Edits to a minibinder against a Vibrio parahaemolyticus sce7726 family protein

Target, possibly one domain of the protein: MKEYRNEYVYKNAIAEKIVKGRHKMANVAYFTEFRVRKTIADCVVVNGCSTAYEIKTEFDTFYRLKHQLESYRQVFEKVNIVVPESKLSKLKREVDDSIGILVLTNRYTFEEVQPSSIHTDSLKHNLVFDCLNKNEIFDI

Starting 64-residue binder: MREIRSRFRRKDGSEGTLNVIPYGVEDPEELFDFLKAIYKLLLKSGASEEETAKVVKELAKELL

Predicted complex (target, then binder):
């Protein structure tokens, strides 16, 4: 009997193994349920670049996936999809090689089936920092 | 494990949560890049420039 894991199990696995387990040498920011435009990214992690993780559990379909990926690529530098093993073959047929694929195994570990490609924002020196008073930031 | 949790308000009145784990010692340039990435994401999530600046400045105080 295969056990169906809800989205909460996946979110906890990302927090535990990716956010807290992979980034111990640098500051890490993360968001859950990150709203952007008309979509909600399940998890976003920032430590050198922004990475969105979209969870498709055993209960989910891929019906909205193309729209979700189009939205995330406009905002995040990397996009990963997290699935159980049972959905891996279908997912591979639905995404290109720029989209990362992670499997949450039945042993509660992540297997990286396909790495995500980095989409670098051309405006690396955001003018917004010119609006922030550098004296206020560094004088604290 | 120390975690810094900040809430931010969007222009439409909804709220989001930002979580930061200060694992590392960063030089000023790396800290700037980290804060800039967060600032950009808060704006794209619908926070005003004023709210975003406030949240980022408070975070900077915690990290410095």
């Amino acid at each position: 009997m295969k056990e169906y894991r809800n989205e909460y199990v996946y979110k906890n696995a990302i927090a535990e193994k990716i956010v807290k387990g992979r980034h111990k040498m640098a500051n890490v920011a993360y968001f859950t349920e990150f709203r952007v435009r008309k979509t909600i990214a399940d998890c976003v992690v920032v430590n050198g670049c922004s990475t969105a993780y979209e969870i498709k559990t055993e209960f989910d379909t891929f019906y909205r996936l193309k729209h979700q990926l189009e939205s995330y690529r406009q905002v995040f530098e990397k996009v990963n999809i997290v699935v159980p093993e049972s959905k891996l073959s279908k997912l591979k047929r639905e995404v290109d090689d720029s989209i990362g694929i992670l499997v949450l195994t039945n042993r509660y570990t992540f297997e990286e089936v396909q790495p995500s490609s980095i989409h670098t924002d051309s405006l690396k020196h955001n003018l917004v920092f010119d609006c922030l008073n550098k004296n206020e930031i560094f004088d604290i | 494990m120390r975690e810094i949790r900040s809430r931010f308000r969007r222009k439409d009145g909804s709220e989001g949560t930002l979580n930061v784990i200060p694992y590392g010692v960063e030089d000023p340039e790396e800290l700037f890049d980290f804060l800039k990435a967060i600032y950009k994401l808060l704006l794209k999530s619908g926070a005003s420039e004023e709210e975003t600046a406030k949240v980022v400045k408070e975070l900077a105080k915690e990290l410095l």

The site combined a target strand (V28 to F31), the loop before it, neighboring residues including F34, V46 and F76, and a helical patch around F129. The binder paired its second strand with the target strand and laid its first helix alongside. All structures and outcomes here were computed, and remain plausible predictions untested by experiment.

The first variant, G24D, raised computed binding and became the running best. Binder loop residue G24 had made a backbone hydrogen bond to target N27, whereas the aspartate held no lasting contact, and neighboring binder residues lost contacts too. These changes did not explain the gain.

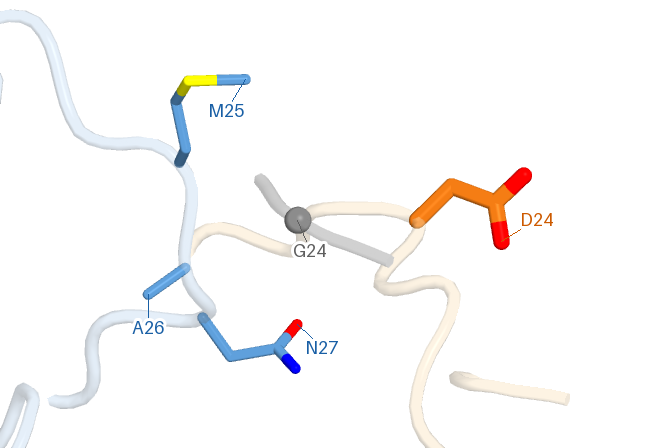
G24D (old side chain gray, new orange) beside target M25, A26 and N27 (blue). These views use one predicted model apiece and draw its polar contacts as dashes; the text counts only contacts that most of the models share.

V56Y, in the binder's second helix, was expected to hurt. The tyrosine reached target I140, which the valine had not, but binder K57 lost its packing against target E136, and binder S45 its hydrogen bond to target R35. The bulky ring may have shifted the binder.

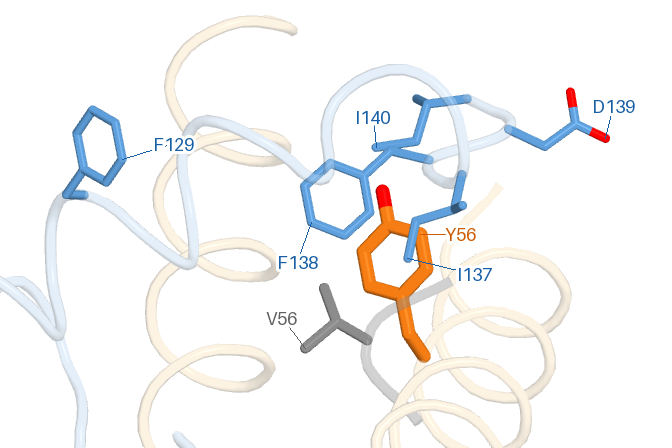
V56Y with target F129 and I137 to I140.

With V20A, in the second strand, computed binding held level, and the edit was not kept. The valine had rested against target A29, while the alanine only grazed V28 and A29. New packing by binder I21 and L41 may have compensated.

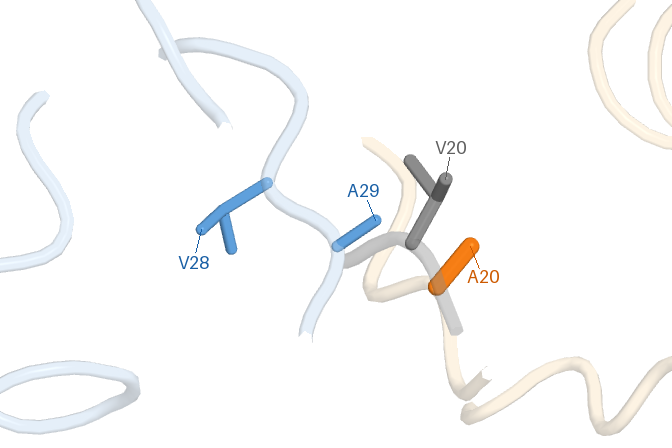
V20A with target V28 and A29.

K40A, in the first helix, was expected to help and was carried forward. Neither residue touched the target consistently, and binder K44 lost contact with target V75, so the contacts left the benefit unexplained.

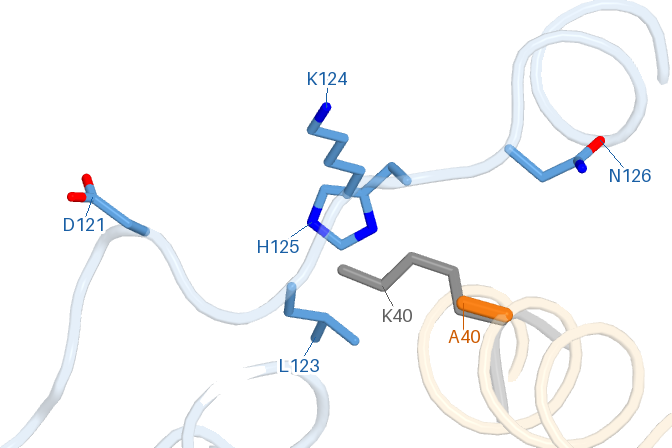
K40A with target D121 and L123 to N126.

Computed binding fell sharply with the loop edit P22Y. The tyrosine lay against target N27, which the proline had only brushed, but binder E3 came away from target Y30 and binder F34 from target V46. Proline's rigidity may have held the loop in a useful shape.

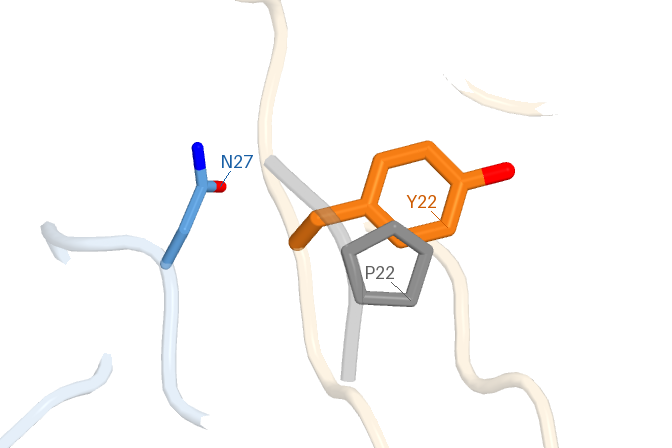
P22Y with target N27.

L18V, F32I and A40V together raised computed binding, giving a new running best. In the second strand, V18 kept the leucine's contact with target F31. In the first helix, I32 gave up the phenylalanine's packing against target F129, K134 and F138, while V40 reached target H125. No single edit could be credited.

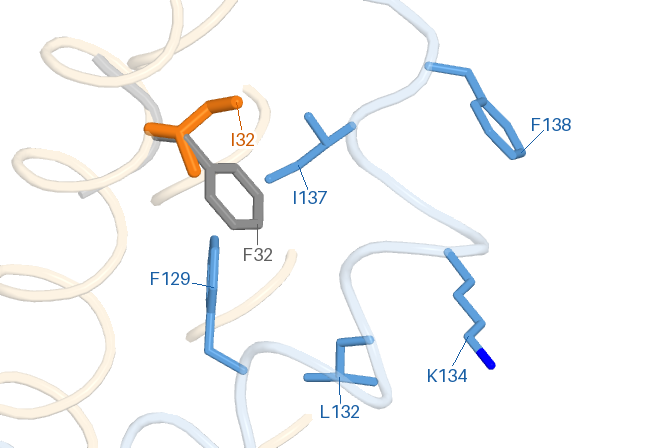
F32I with target F129, K134, I137 and F138.

A37E, in the first helix, left computed binding essentially unchanged and was set aside. The alanine had skimmed target V46. The glutamate settled against V46 and C49 but approached the like-charged target E77, so packing and repulsion may have canceled.

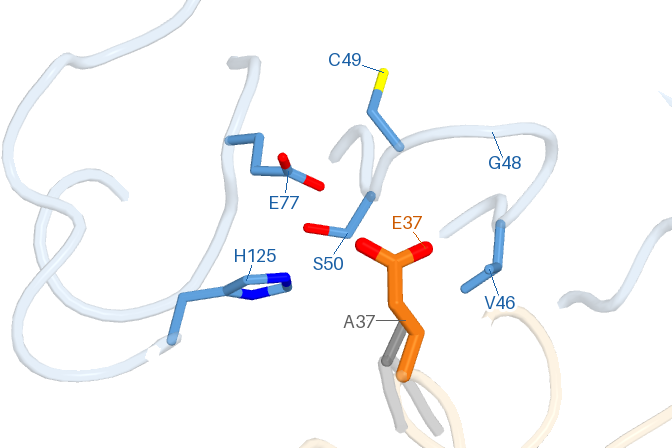
A37E with target V46, C49, S50 and E77.

The loop edit Y23K was expected to hurt. The lysine retained the tyrosine's contacts with target M25, A26 and N27 and added target K24, while binder Y39 lost target F129. A flexible, positive side chain may have suited this lysine-bearing target loop less well than a ring.

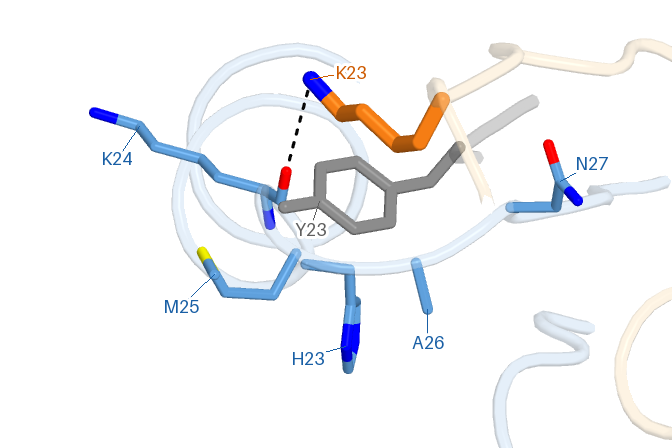
Y23K with target H23 to N27.

F34M, in the first helix, lowered computed binding. The methionine still met target N27, V28 and A29 but missed V46, suggesting that the broad phenyl ring filled this pocket better.

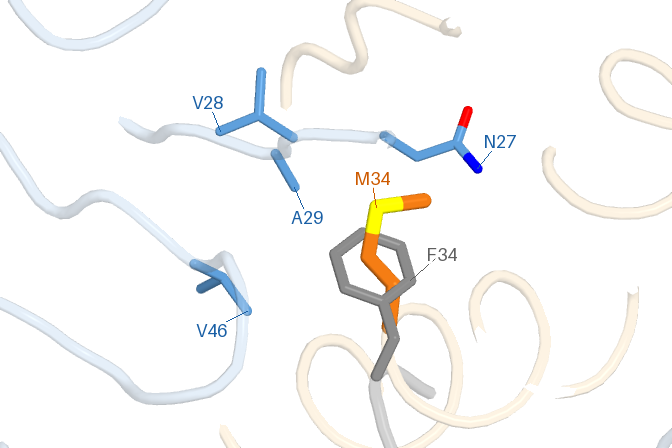
F34M with target N27, V28, A29 and V46.

The first-helix edits L31M, L35M and L41F were expected to hurt badly. Binder M31 stayed marginal to the interface, and M35 lost the leucine's faint contact with target F129. Binder F41 added target V46 and S50 to the leucine's partners (F31, F34 and F76), while binder F34 lost V46. Crowding was plausible, though the edits were not separated.

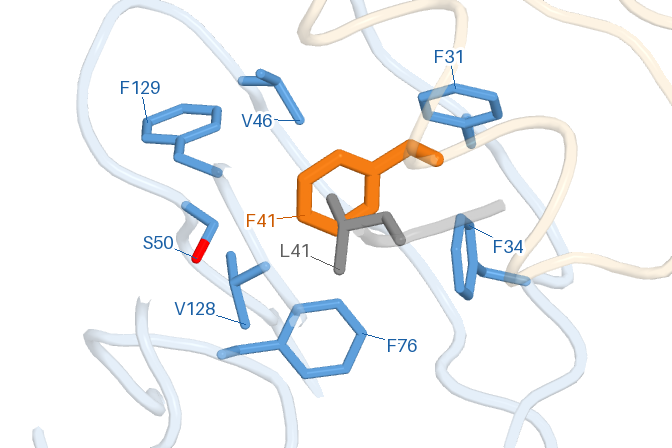
L41F with target F31, F34, V46, S50 and F76.

E30G, F34Y and A37D, in the same helix, sent computed binding far down. Binder G30 lost light contact with target M25 and A26, and Y34 traded target V46 for a hydrogen bond to the V28 backbone. Binder D37 formed a salt bridge with target K124 but sat near E77. The new polar contacts may not have offset poorer packing and a helix loosened by glycine.

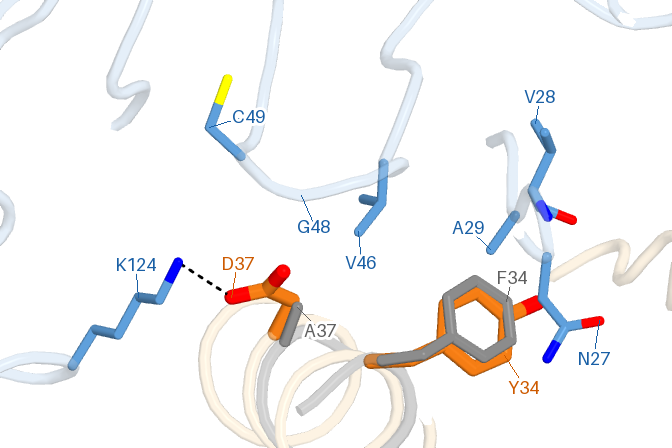
F34Y and A37D with target N27 to A29, V46 and K124.

Computed binding went down with L41I. The isoleucine touched the same target residues, F31, F34 and F76, yet binder F8 lost target F31 and binder F34 lost target V46. Branching nearer the backbone may have disturbed this hydrophobic cluster.

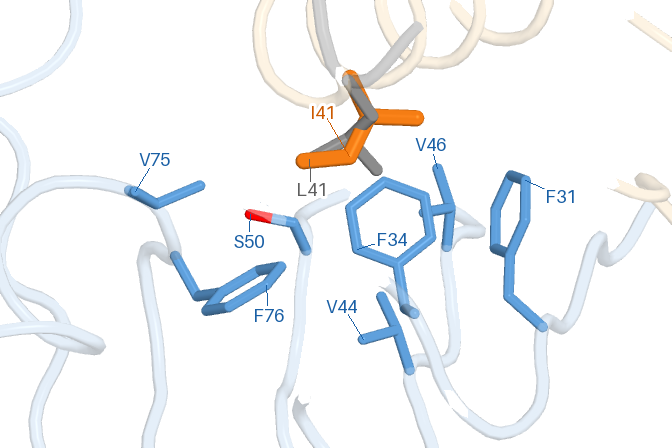
L41I with target F31, F34, V46 and F76.

L42F, next along the helix, was expected to hurt. Both side chains contacted target F31, but the larger one appeared to push binder F8 off it, and binder N19 lost a hydrogen bond to the target Y30 backbone.

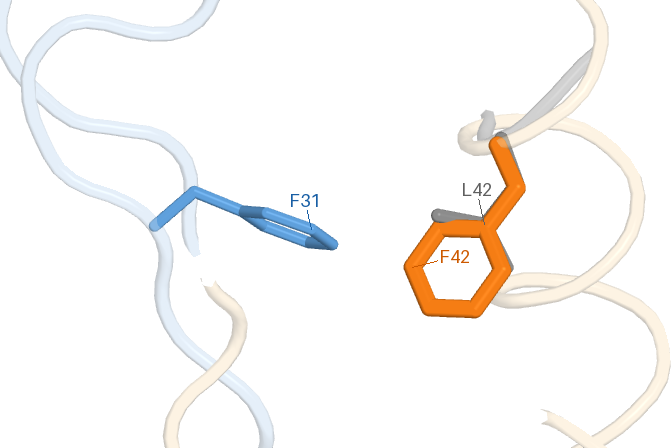
L42F with target F31.

The loop edits E3R, Y23F and V25I lowered computed binding steeply. Binder R3 kept its contacts with target Y30 but lost the glutamate's salt bridge to target K20. Binder F23 preserved the tyrosine's contacts, and I25 gained packing against target M25 and A26. Charge reversal was a likely, though unisolated, cause.

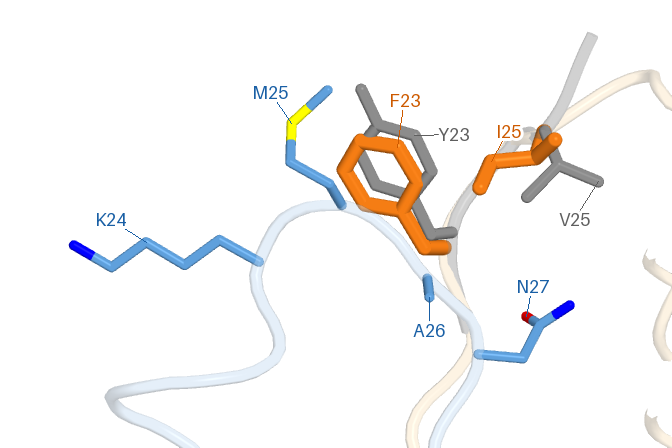
Y23F and V25I with target K24 to N27.

E3W, I21V and F34Y were expected to hurt greatly. The model could not place this binder reliably, so its contacts were unknown. The original residues had supplied the salt bridge to target K20, strand pairing with target V28 and packing against target V46, respectively.

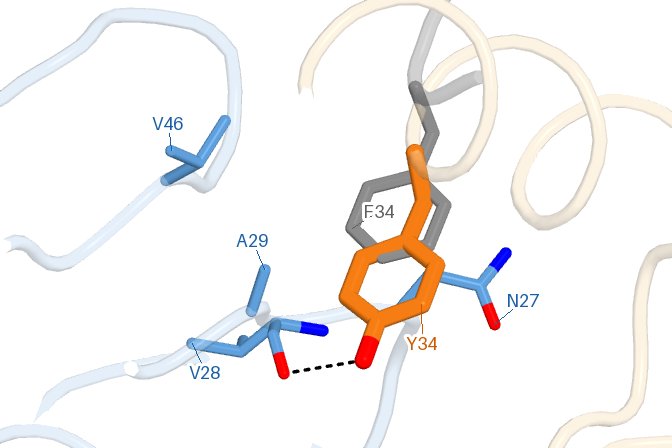
F34Y with target N27, V28, A29 and V46.

V18L, I32F and K44S made little difference to computed binding and were not retained. Binder L18 still met target F31, and F32 gained packing against target N133, K134 and I137. In the first helix, S44 gave up the lysine's firm contact with target V75 and H125. These positions seemed tolerant, although opposing effects could have canceled.

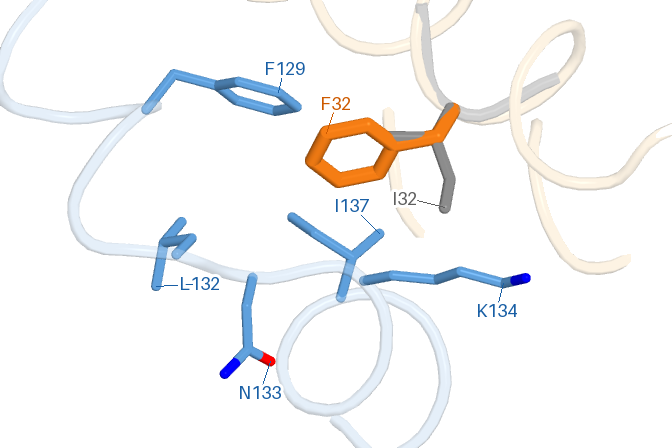
I32F with target N133, K134 and I137.

Computed binding dropped heavily with E30D, F34N and K44L, all in the first helix. Binder N34 still touched target V46, but backbone hydrogen bonds to target N27 and G48 replaced the ring's packing along N27 to A29. Binder D30 and L44 made weaker contact than their predecessors, and binder K36 and Y39 lost target F129. The loss of the ring probably contributed.

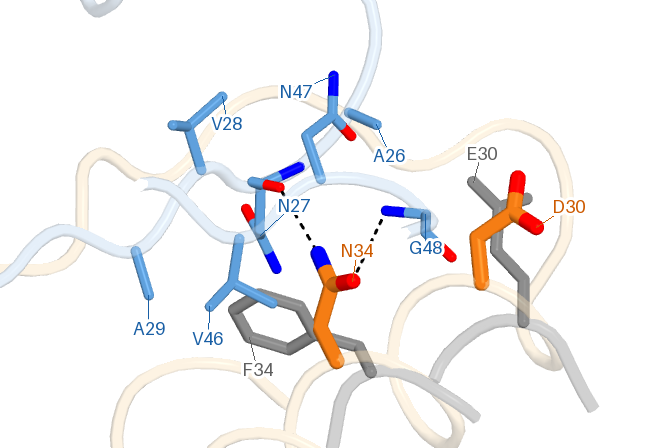
F34N and E30D with target A26 to A29, V46 and G48.

F8Y, A37E and V40A were expected to help and were kept. In the first strand, Y8 stayed against target F31. Binder E37 gained packing against target V46 and a hydrogen bond to S50, despite nearby E77, while A40 gave up target H125. Binder P28 also reached target F138. Because A37E alone had been neutral, the gain presumably involved the other edits or their combination.

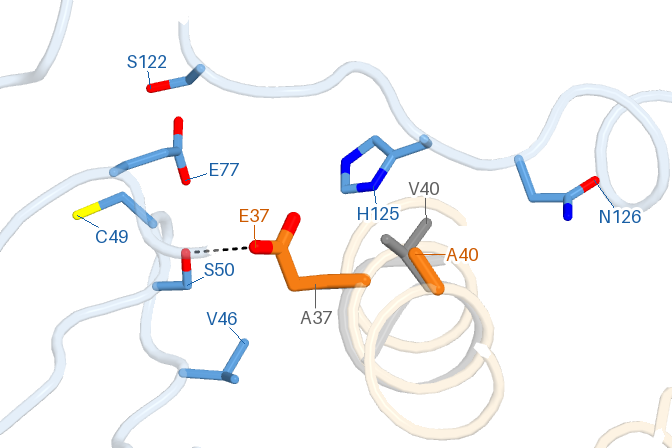
A37E and V40A with target V46, S50, E77, H125 and N126.

This variant was the overall best, with a confidently modelled interface and computed binding far above the start. It carried F8Y, L18V, G24D, F32I, A37E and K40A.

Final binder: MREIRSRYRRKDGSEGTVNVIPYDVEDPEELIDFLKEIYALLLKSGASEEETAKVVKELAKELL

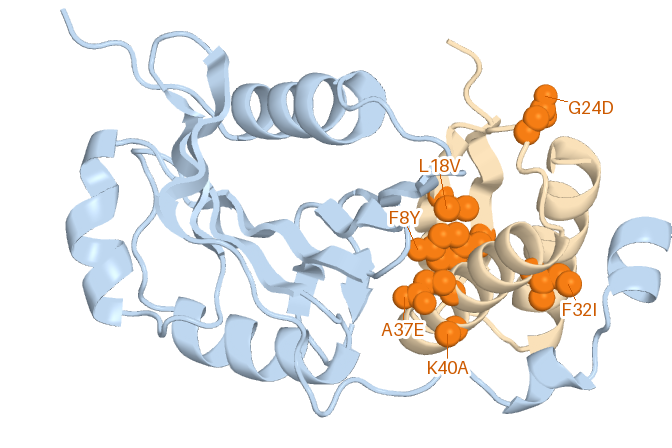
The final complex, with the target pale blue, the binder pale orange and side chains differing from the start as orange spheres.

Overall, the predictions favored a binder whose N19 and I21 paired with the backbone of target Y30 and V28, supported by closely fitted hydrophobic side chains. Phenylalanine suited binder position 34, against target N27 to A29 and V46, and every variant replacing it fared worse. Leucine suited binder positions 41 and 42, near target F31, which also accepted an aromatic residue at binder position 8 and an aliphatic one at 18.

At the edges, the predictions favored binder P22, a ring at 23, D24, a small uncharged residue at 40 and, on evidence from combined edits only, glutamate at 3 facing target K20. They disfavored extra bulk at binder positions 22, 42 and 56, isoleucine at 41, and polar replacements at 34. A new contact was often a poor trade when established ones were lost elsewhere.